Design review: a nanobody against a DUF3168 domain-containing protein

The target was a DUF3168 domain-containing protein from Thalassospira sp. MCCC 1A01428.

Target sequence: MVASIAVQAGLYGALTEALSCPVYEDVPVNATMPYVVFDNNLVLDADYISGAHERITFYLSVYSSYPGSLEAQTILGLIKQTLHQKRLALSAGVMEAMRVRRLTVSPDIEDETYIGSCTIEVMVQP

Starting nanobody, numbered sequentially rather than by an antibody scheme: QVQLQESGGGLVQPGGSLRLSCAASGRTGSIPAASWFRQAPGKEREFVAVATEGNRYTFYADSVQGRFTVSRDDAKNTVYLQMNSLKPEDTAVYYCAIKQAVTPSYYERYWGQGTQVTVSS

Structure prediction before any mutation:
Amino acid sequence: MVASIAVQAGLYGALTEALSCPVYEDVPVNATMPYVVFDNNLVLDADYISGAHERITFYLSVYSSYPGSLEAQTILGLIKQTLHQKRLALSAGVMEAMRVRRLTVSPDIEDETYIGSCTIEVMVQP
Amino acid sequence: QVQLQESGGGLVQPGGSLRLSCAASGRTGSIPAASWFRQAPGKEREFVAVATEGNRYTFYADSVQGRFTVSRDDAKNTVYLQMNSLKPEDTAVYYCAIKQAVTPSYYERYWGQGTQVTVSS
Repeated sequence: MVASIAVQAGLYGALTEALSCPVYEDVPVNATMPYVVFDNNLVLDADYISGAHERITFYLSVYSSYPGSLEAQTILGLIKQTLHQKRLALSAGVMEAMRVRRLTVSPDIEDETYIGSCTIEVMVQP
Repeated sequence: QVQLQESGGGLVQPGGSLRLSCAASGRTGSIPAASWFRQAPGKEREFVAVATEGNRYTFYADSVQGRFTVSRDDAKNTVYLQMNSLKPEDTAVYYCAIKQAVTPSYYERYWGQGTQVTVSS
């Protein structure tokens, strides 16, 4: 639990530094697109495999009102470039691996918006 | 427009310390991120450290973790980098950078001119 907080803080800082759009943990009521948001995360205990480890999966969404998928794809690419196979210094715990996976972009049925999605899988030693 | 002025660079022996300062002046709005980068001769500029508003989140490149500390004084529009246990491989021009919200959905990055740090016997 403490490790997931430290990892999210590191991801937030890294993405805020790298991206030209806001990164939110809670989207403001009047947020304008584009933006990136942390949706949910999933923490799995991996102790039996390699000692005291946790596998944490963060779910991110990219919201874009640009006509077509290009802006969402570009932001997802920057997220991958920033995080994939990188190791972040954490305030608590030790990051052993990080992978950005499952990059997708889908149109929102109702509007001229595109929603990008990806997961960030992180292995930490608490 | 925003102007960034670094200071505090210089020549220092291995194991020594330096404190860099970066003052932001001109028209400043919200500054979501303030950061330090460095560029050694013949190398690409690399990230060193970032602090978000109010020092709420700080994080560092792996090569400097535990030795460098970034902080910001938002009342003075100044960002600092305390560099301890310096090594010859820390020799570089250090650049201050900020991200400033230009619109609610767009941040623009501004760079300082750089300050030289040389770690040498």

All structures and binding outcomes described here were computed, not measured.

1. T52I/S105F/Y106N pushed predicted binding sharply downward. In the starting binder, Thr52 in CDR2 rested against target Tyr12, while in CDR3 Ser105 hydrogen-bonded to the backbone of target Met33 and Tyr106 lay against target Ser20. Phenylalanine lacks serine's hydroxyl, but the candidate could not be placed reliably, and no single mutation could be blamed.

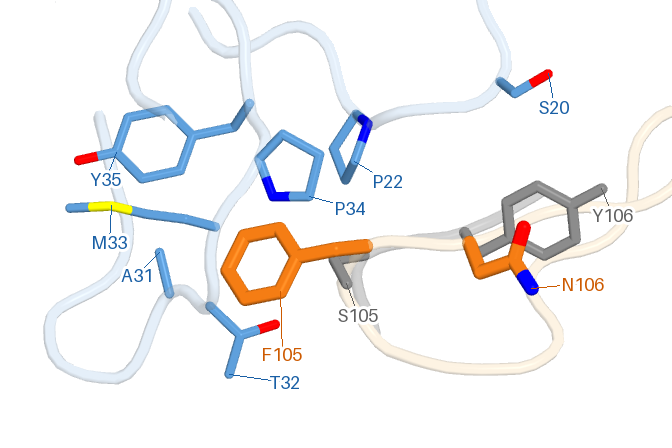
S105F/Y106N overlaid on the parent pose near target Ser20, Thr32 and Met33, with old side chains gray, new ones orange and target residues blue. In every panel, a dashed line is a polar contact in that particular model; the text counts only contacts that most of the models share.

2. The binder with Y57M/S105K/Y106W was a weaker predicted hit than the parent sequence. Its CDR2 Tyr57 had contacted target Ala9 and Tyr12 and hydrogen-bonded to target Glu25, a bond methionine cannot donate. The other mutations enlarged the side chains facing target Met33 and Ser20. No dependable pose emerged to separate these effects.

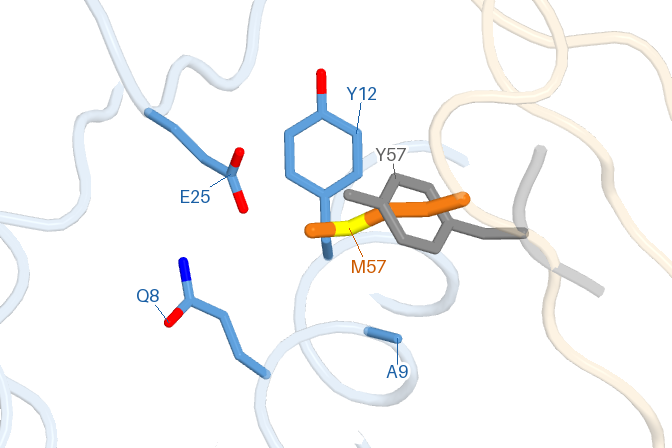
Y57M beside target Ala9, Tyr12 and Glu25.

3. Carrying Y107P, the modelled complex appeared far less stable than that of the parent sequence. Binder Tyr107 in CDR3 had lain along target Ser20, Cys21 and Pro22, making a main-chain hydrogen bond with Ser20. Proline has no amide hydrogen and restricts the backbone, so it plausibly disrupted this pairing, although the new geometry was unresolved.

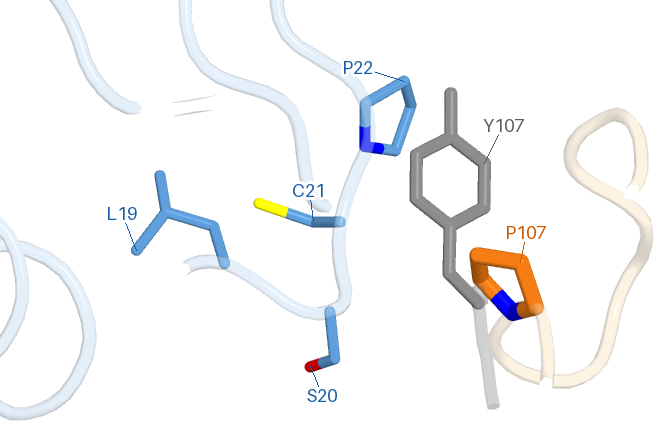
Y107P beside target Ser20, Cys21 and Pro22.

4. For S35P/R56Q/S105F, the predicted outcome was a large loss of affinity, without a trustworthy pose. Binder Ser35 in CDR1 had hydrogen-bonded to target Glu17, whereas Arg56 in CDR2 had only grazed target Glu25. Removing the hydroxyls of both Ser35 and Ser105 may have mattered, as may placing proline in a nanobody strand.

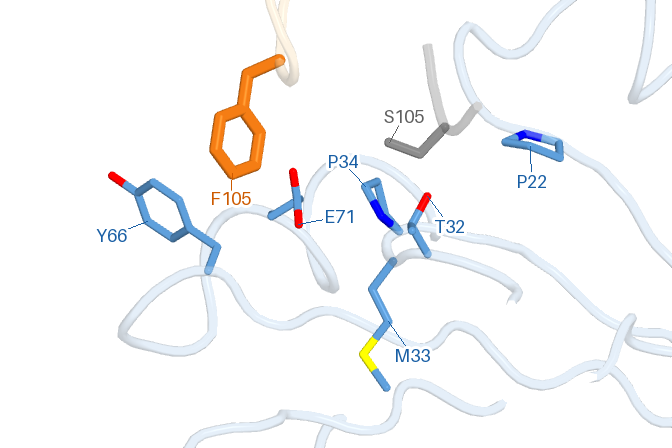
S105F overlaid on the parent pose near target Thr32, Met33 and Pro34.

5. With Y57F/S105G/R109Y, the binder was predicted to hold the target much less tightly, and its placement became uncertain. Its CDR3 Arg109 had formed a salt bridge with target Glu17 and a hydrogen bond to that residue's backbone. Losing the charge was a plausible cause, but the hydroxyls that bonded to target Glu25 and Met33 disappeared too.

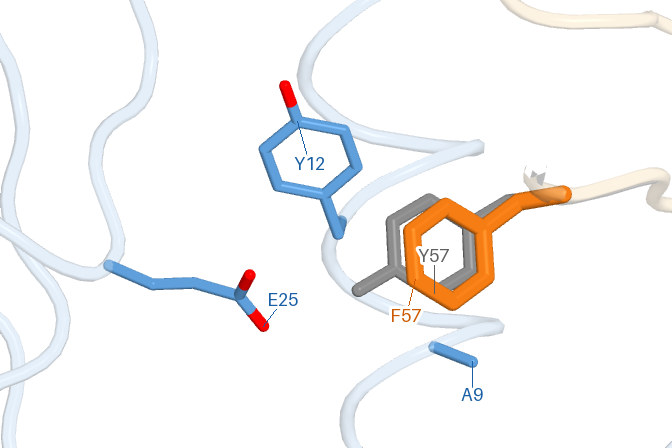
Y57F overlaid on the parent pose near target Ala9, Tyr12 and Glu25.

6. K99R pushed predicted binding upward and was carried forward into the parent sequence. Like lysine, this CDR3 arginine leaned on target Glu17 and hydrogen-bonded to the backbone of Glu17, Ala18 and Leu19, where a target helix ended. The unchanged contacts did not explain the gain. Arginine's broad, positive group of donors may have better suited the carbonyls exposed at a helix end.

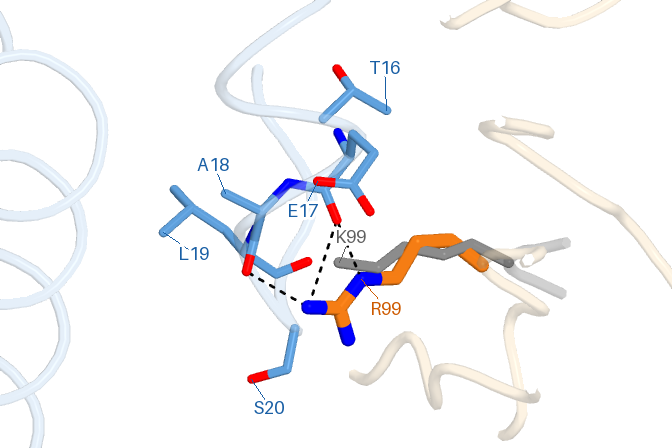
K99R beside target Glu17, Ala18 and Leu19.

7. The binder with F59Y was a predicted hit comparable to the parent sequence, which was retained. Its CDR2 Phe59 had touched target Gly10 and Leu88; tyrosine kept both and also reached Ala14 and Ala89. The site seemed to have room for a hydroxyl, but the wider contact brought no evident benefit.

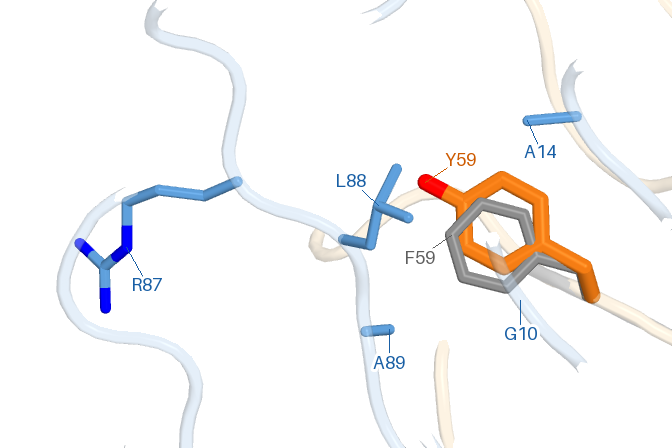
F59Y among target Gly10, Ala14, Leu88 and Ala89.

8. Carrying R99I, the complex was computed to be far less stable, with no well-defined arrangement. Isoleucine's branched hydrocarbon could not replace the hydrogen bonds from binder Arg99 to the backbone of target Glu17, Ala18 and Leu19. This suggested that the position needed a long, positively charged donor.

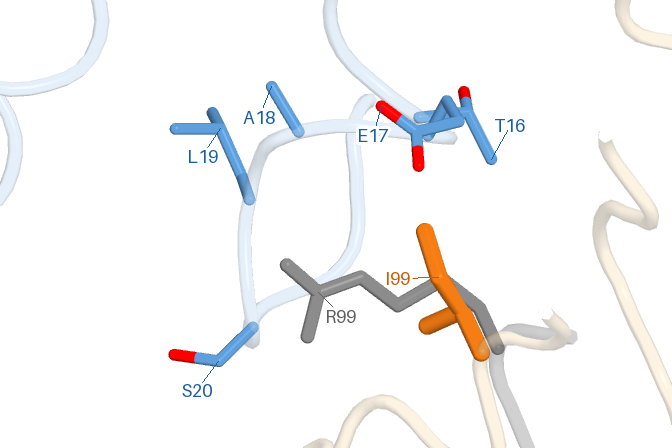
R99I overlaid on the parent pose near target Glu17, Ala18 and Leu19.

9. For S35Y, the prediction was a steep fall in affinity. In the parent sequence, Ser35 now only brushed target Glu17, so there was little direct contact to lose. A bulky ring probably crowded the space around that glutamate, though no reliable model confirmed a clash.

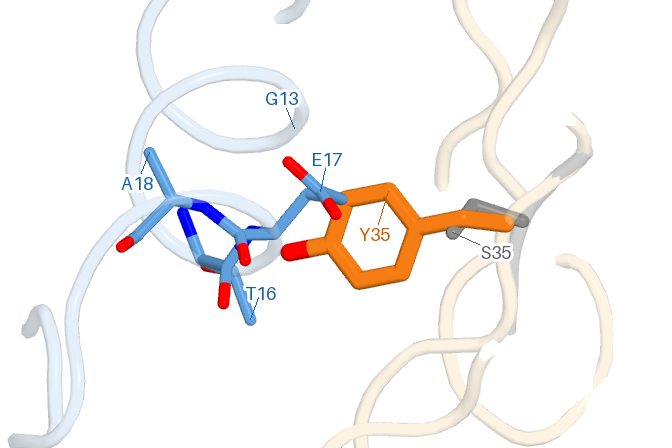
S35Y overlaid on the parent pose near target Gly13, Thr16 and Glu17.

10. With S30R/R99K/Y107R, the binder was expected to bind far less tightly. Its CDR1 Ser30 had made no consistent target contact, R99K undid the earlier gain, and Y107R removed the ring lying along target Ser20 to Pro22. The candidate found no convincing pose, leaving each mutation's share of the loss unknown.

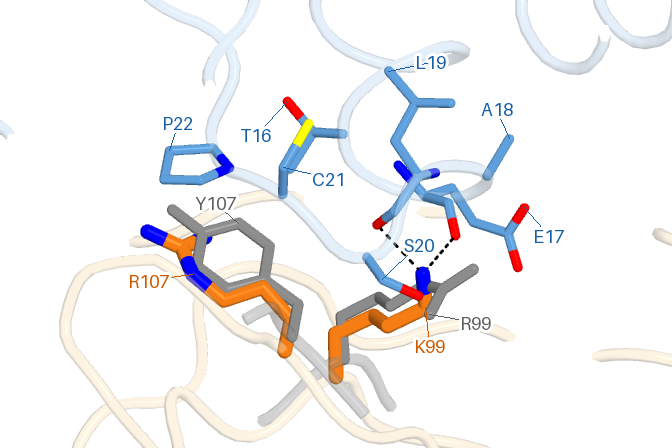
R99K/Y107R beside the target stretch from Thr16 to Pro22.

11. P104F drove predicted binding steeply downward and left the pose uncertain. Binder Pro104 in CDR3 had only skimmed target Pro22 and Thr32, too little contact to explain the loss. Proline may have held the loop in a useful shape, or phenylalanine may have been too large there.

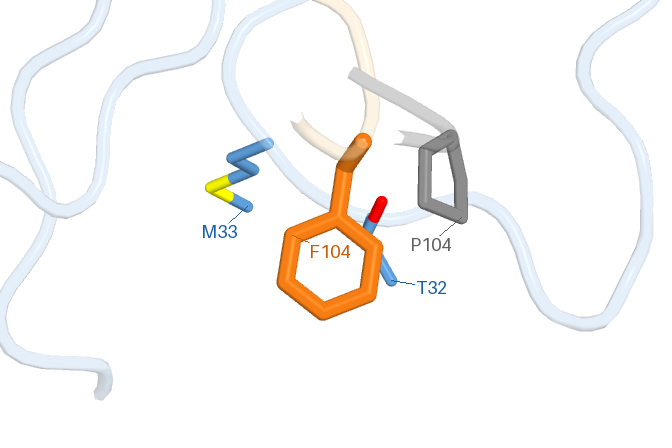
P104F overlaid on the parent pose near target Thr32 and Met33.

12. The binder with P104W/S105W/Y107L was a far weaker predicted hit than the parent sequence and could not be positioned with confidence. It gave up Pro104, the Ser105 that touched target Thr32 and bonded to the Met33 backbone, and the Tyr107 ring. Adjacent tryptophans may have distorted CDR3, but their effect was not isolated.

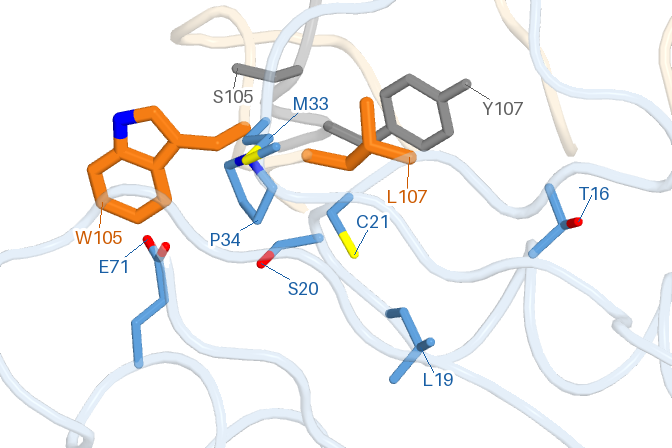
S105W/Y107L overlaid on the parent pose near target Ser20, Cys21 and Met33.

13. Carrying Y57S, the modelled complex appeared more stable, and this candidate became the parent sequence. Binder Tyr57 had packed against target Ala9 and Tyr12 and bonded to Glu25; serine only grazed Ala9, Tyr12 and Gly13. Meanwhile, binder Thr52 gained contact with target Thr16. The smaller side chain may have let CDR2 settle better against the helix, outweighing the lost bond.

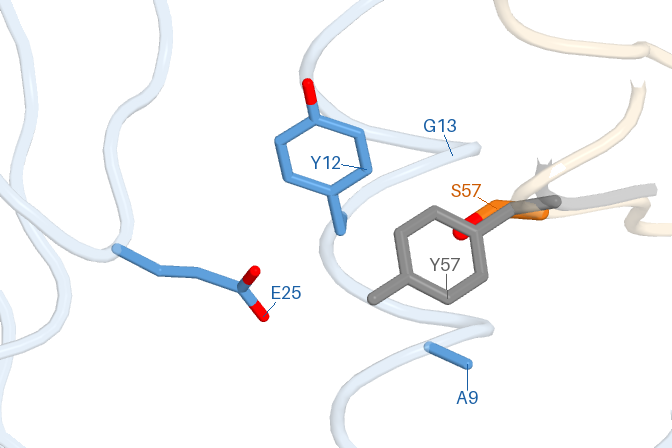
Y57S beside target Ala9, Tyr12, Gly13 and Glu25.

14. For S35R/S57Y/F59Y, the computed outcome was a large loss of affinity, with no settled pose. S57Y reversed the preceding gain, while F59Y, facing target Gly10, Ala14 and Leu88, had earlier been neutral alone. Arginine at binder position 35 may have crowded target Glu17, as suspected for tyrosine, but it was not tested separately.

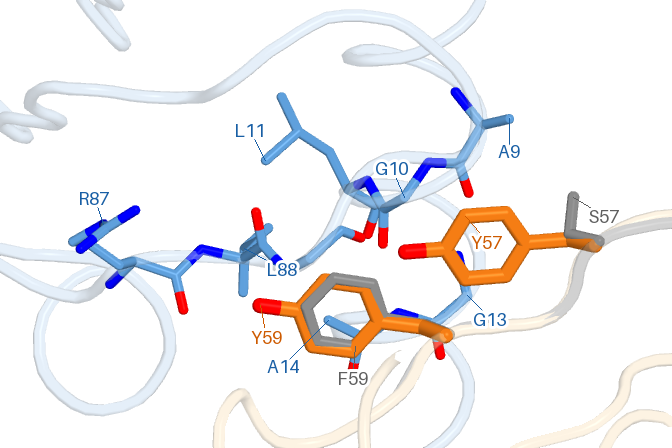
S57Y/F59Y overlaid on the parent pose near target Ala9, Gly10, Ala14 and Leu88.

15. With V50K, the binder was predicted to grip the target much less tightly. Its CDR2 Val50 had sat against target Gly13 and Glu17, one helical turn apart. Despite the nearby negative charge, lysine yielded no credible pose, perhaps because a long, charged chain could not fit where compact valine had.

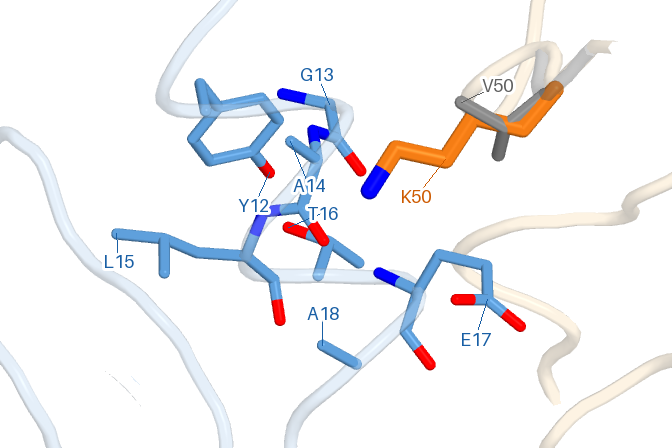
V50K overlaid on the parent pose near target Gly13 and Glu17.

16. F59A/Y106L/Y107K moved predicted binding upward, and all three mutations entered the parent sequence. Binder Lys107 kept the main-chain pairing with target Ser20, packed against Thr16 and Ser20, and added hydrogen bonds to the backbone of Thr16, Leu19 and Cys21. Its amine plausibly suited the carbonyls around the helix end. Binder Leu106 retained little contact with target Ser20, and binder Arg99 and Ser105 lost their bonds to target Leu19 and Met33, respectively. Binder Ala59 kept target Gly10 but gave up Ala14 and Leu88. The freed space may have let the framework approach, since its Tyr60 gained a main-chain hydrogen bond with target Ala89 and its Asp62 met target Arg87. No mutation could be credited alone.

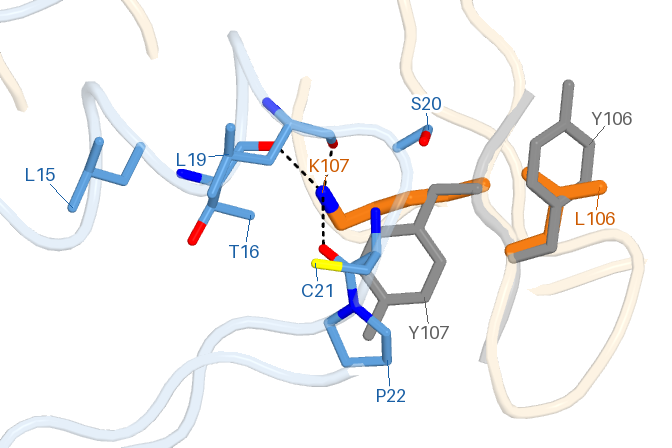
Y106L/Y107K beside target Thr16, Leu19, Ser20 and Cys21.

17. The binder with K107H was a predicted hit on a par with the parent sequence, so lysine stayed. Histidine preserved the main-chain bond with target Ser20 and rested on Ser20 and Pro22, but lost lysine's bonds to Thr16, Leu19 and Cys21. Binder Arg99 regained its bond to target Leu19 and touched Ser20, while binder Ser105 bonded again to target Met33. These exchanges apparently balanced.

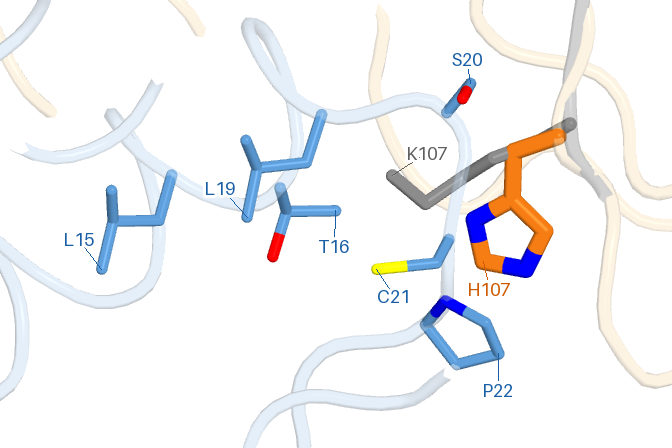
K107H beside target Thr16, Leu19, Ser20 and Pro22.

18. Carrying V50M, the modelled complex appeared far less stable, and its geometry was unreliable. Methionine kept the hydrophobic character of binder Val50, which had faced target Gly13 and Glu17, but was longer and unbranched. Together with V50K, this pointed to a constraint on size or shape rather than on charge alone.

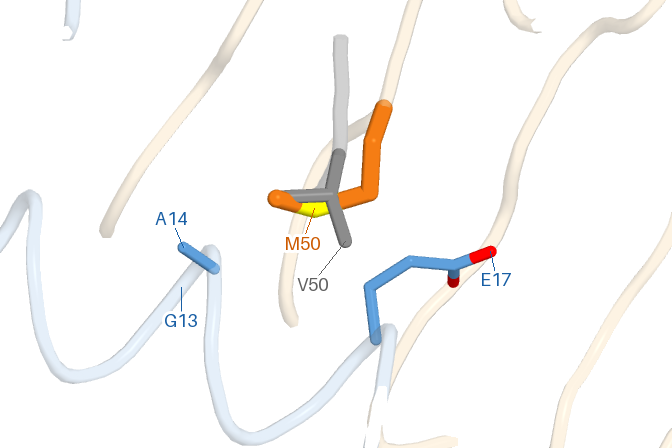
V50M beside target Gly13, Ala14 and Glu17.

The best design overall was candidate 16, carrying Y57S/F59A/K99R/Y106L/Y107K, and its predicted binding was far better than that of the starting nanobody.

Final sequence: QVQLQESGGGLVQPGGSLRLSCAASGRTGSIPAASWFRQAPGKEREFVAVATEGNRSTAYADSVQGRFTVSRDDAKNTVYLQMNSLKPEDTAVYYCAIRQAVTPSLKERYWGQGTQVTVSS

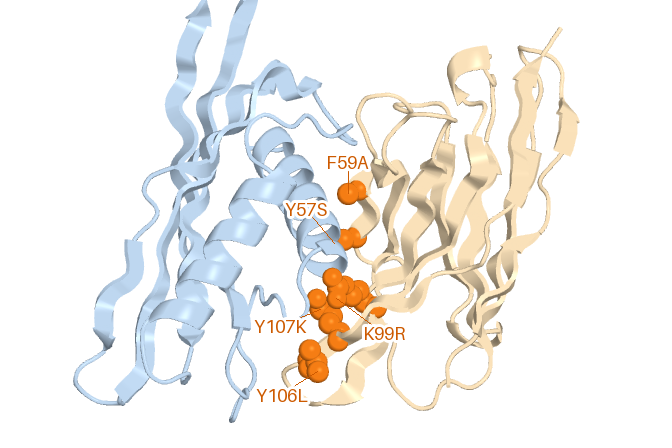
The whole final complex, with the target pale blue, the binder pale orange and side chains that differ from the start as orange spheres.

The predictions favored a binder built around target Glu17 and the end of its helix. Binder Arg109 supplied the salt bridge, while Ala33, Phe37 and Val50 packed around the glutamate. At binder position 99, which bonded to the target backbone, arginine was preferred to lysine and strongly preferred to isoleucine. Position 107 paired with the main chain of target Ser20, with lysine and histidine serving comparably.

In CDR2, the predictions favored serine over tyrosine at 57 and accepted alanine at 59 within a combined change, which brought added framework contacts with target Arg87 and Ala89. They disfavored longer side chains at binder position 50, bulk at 35, an aromatic replacement for Pro104 and proline at 107. Sparse contact, as at binder Ser35 and Pro104, did not mean a position was free to change.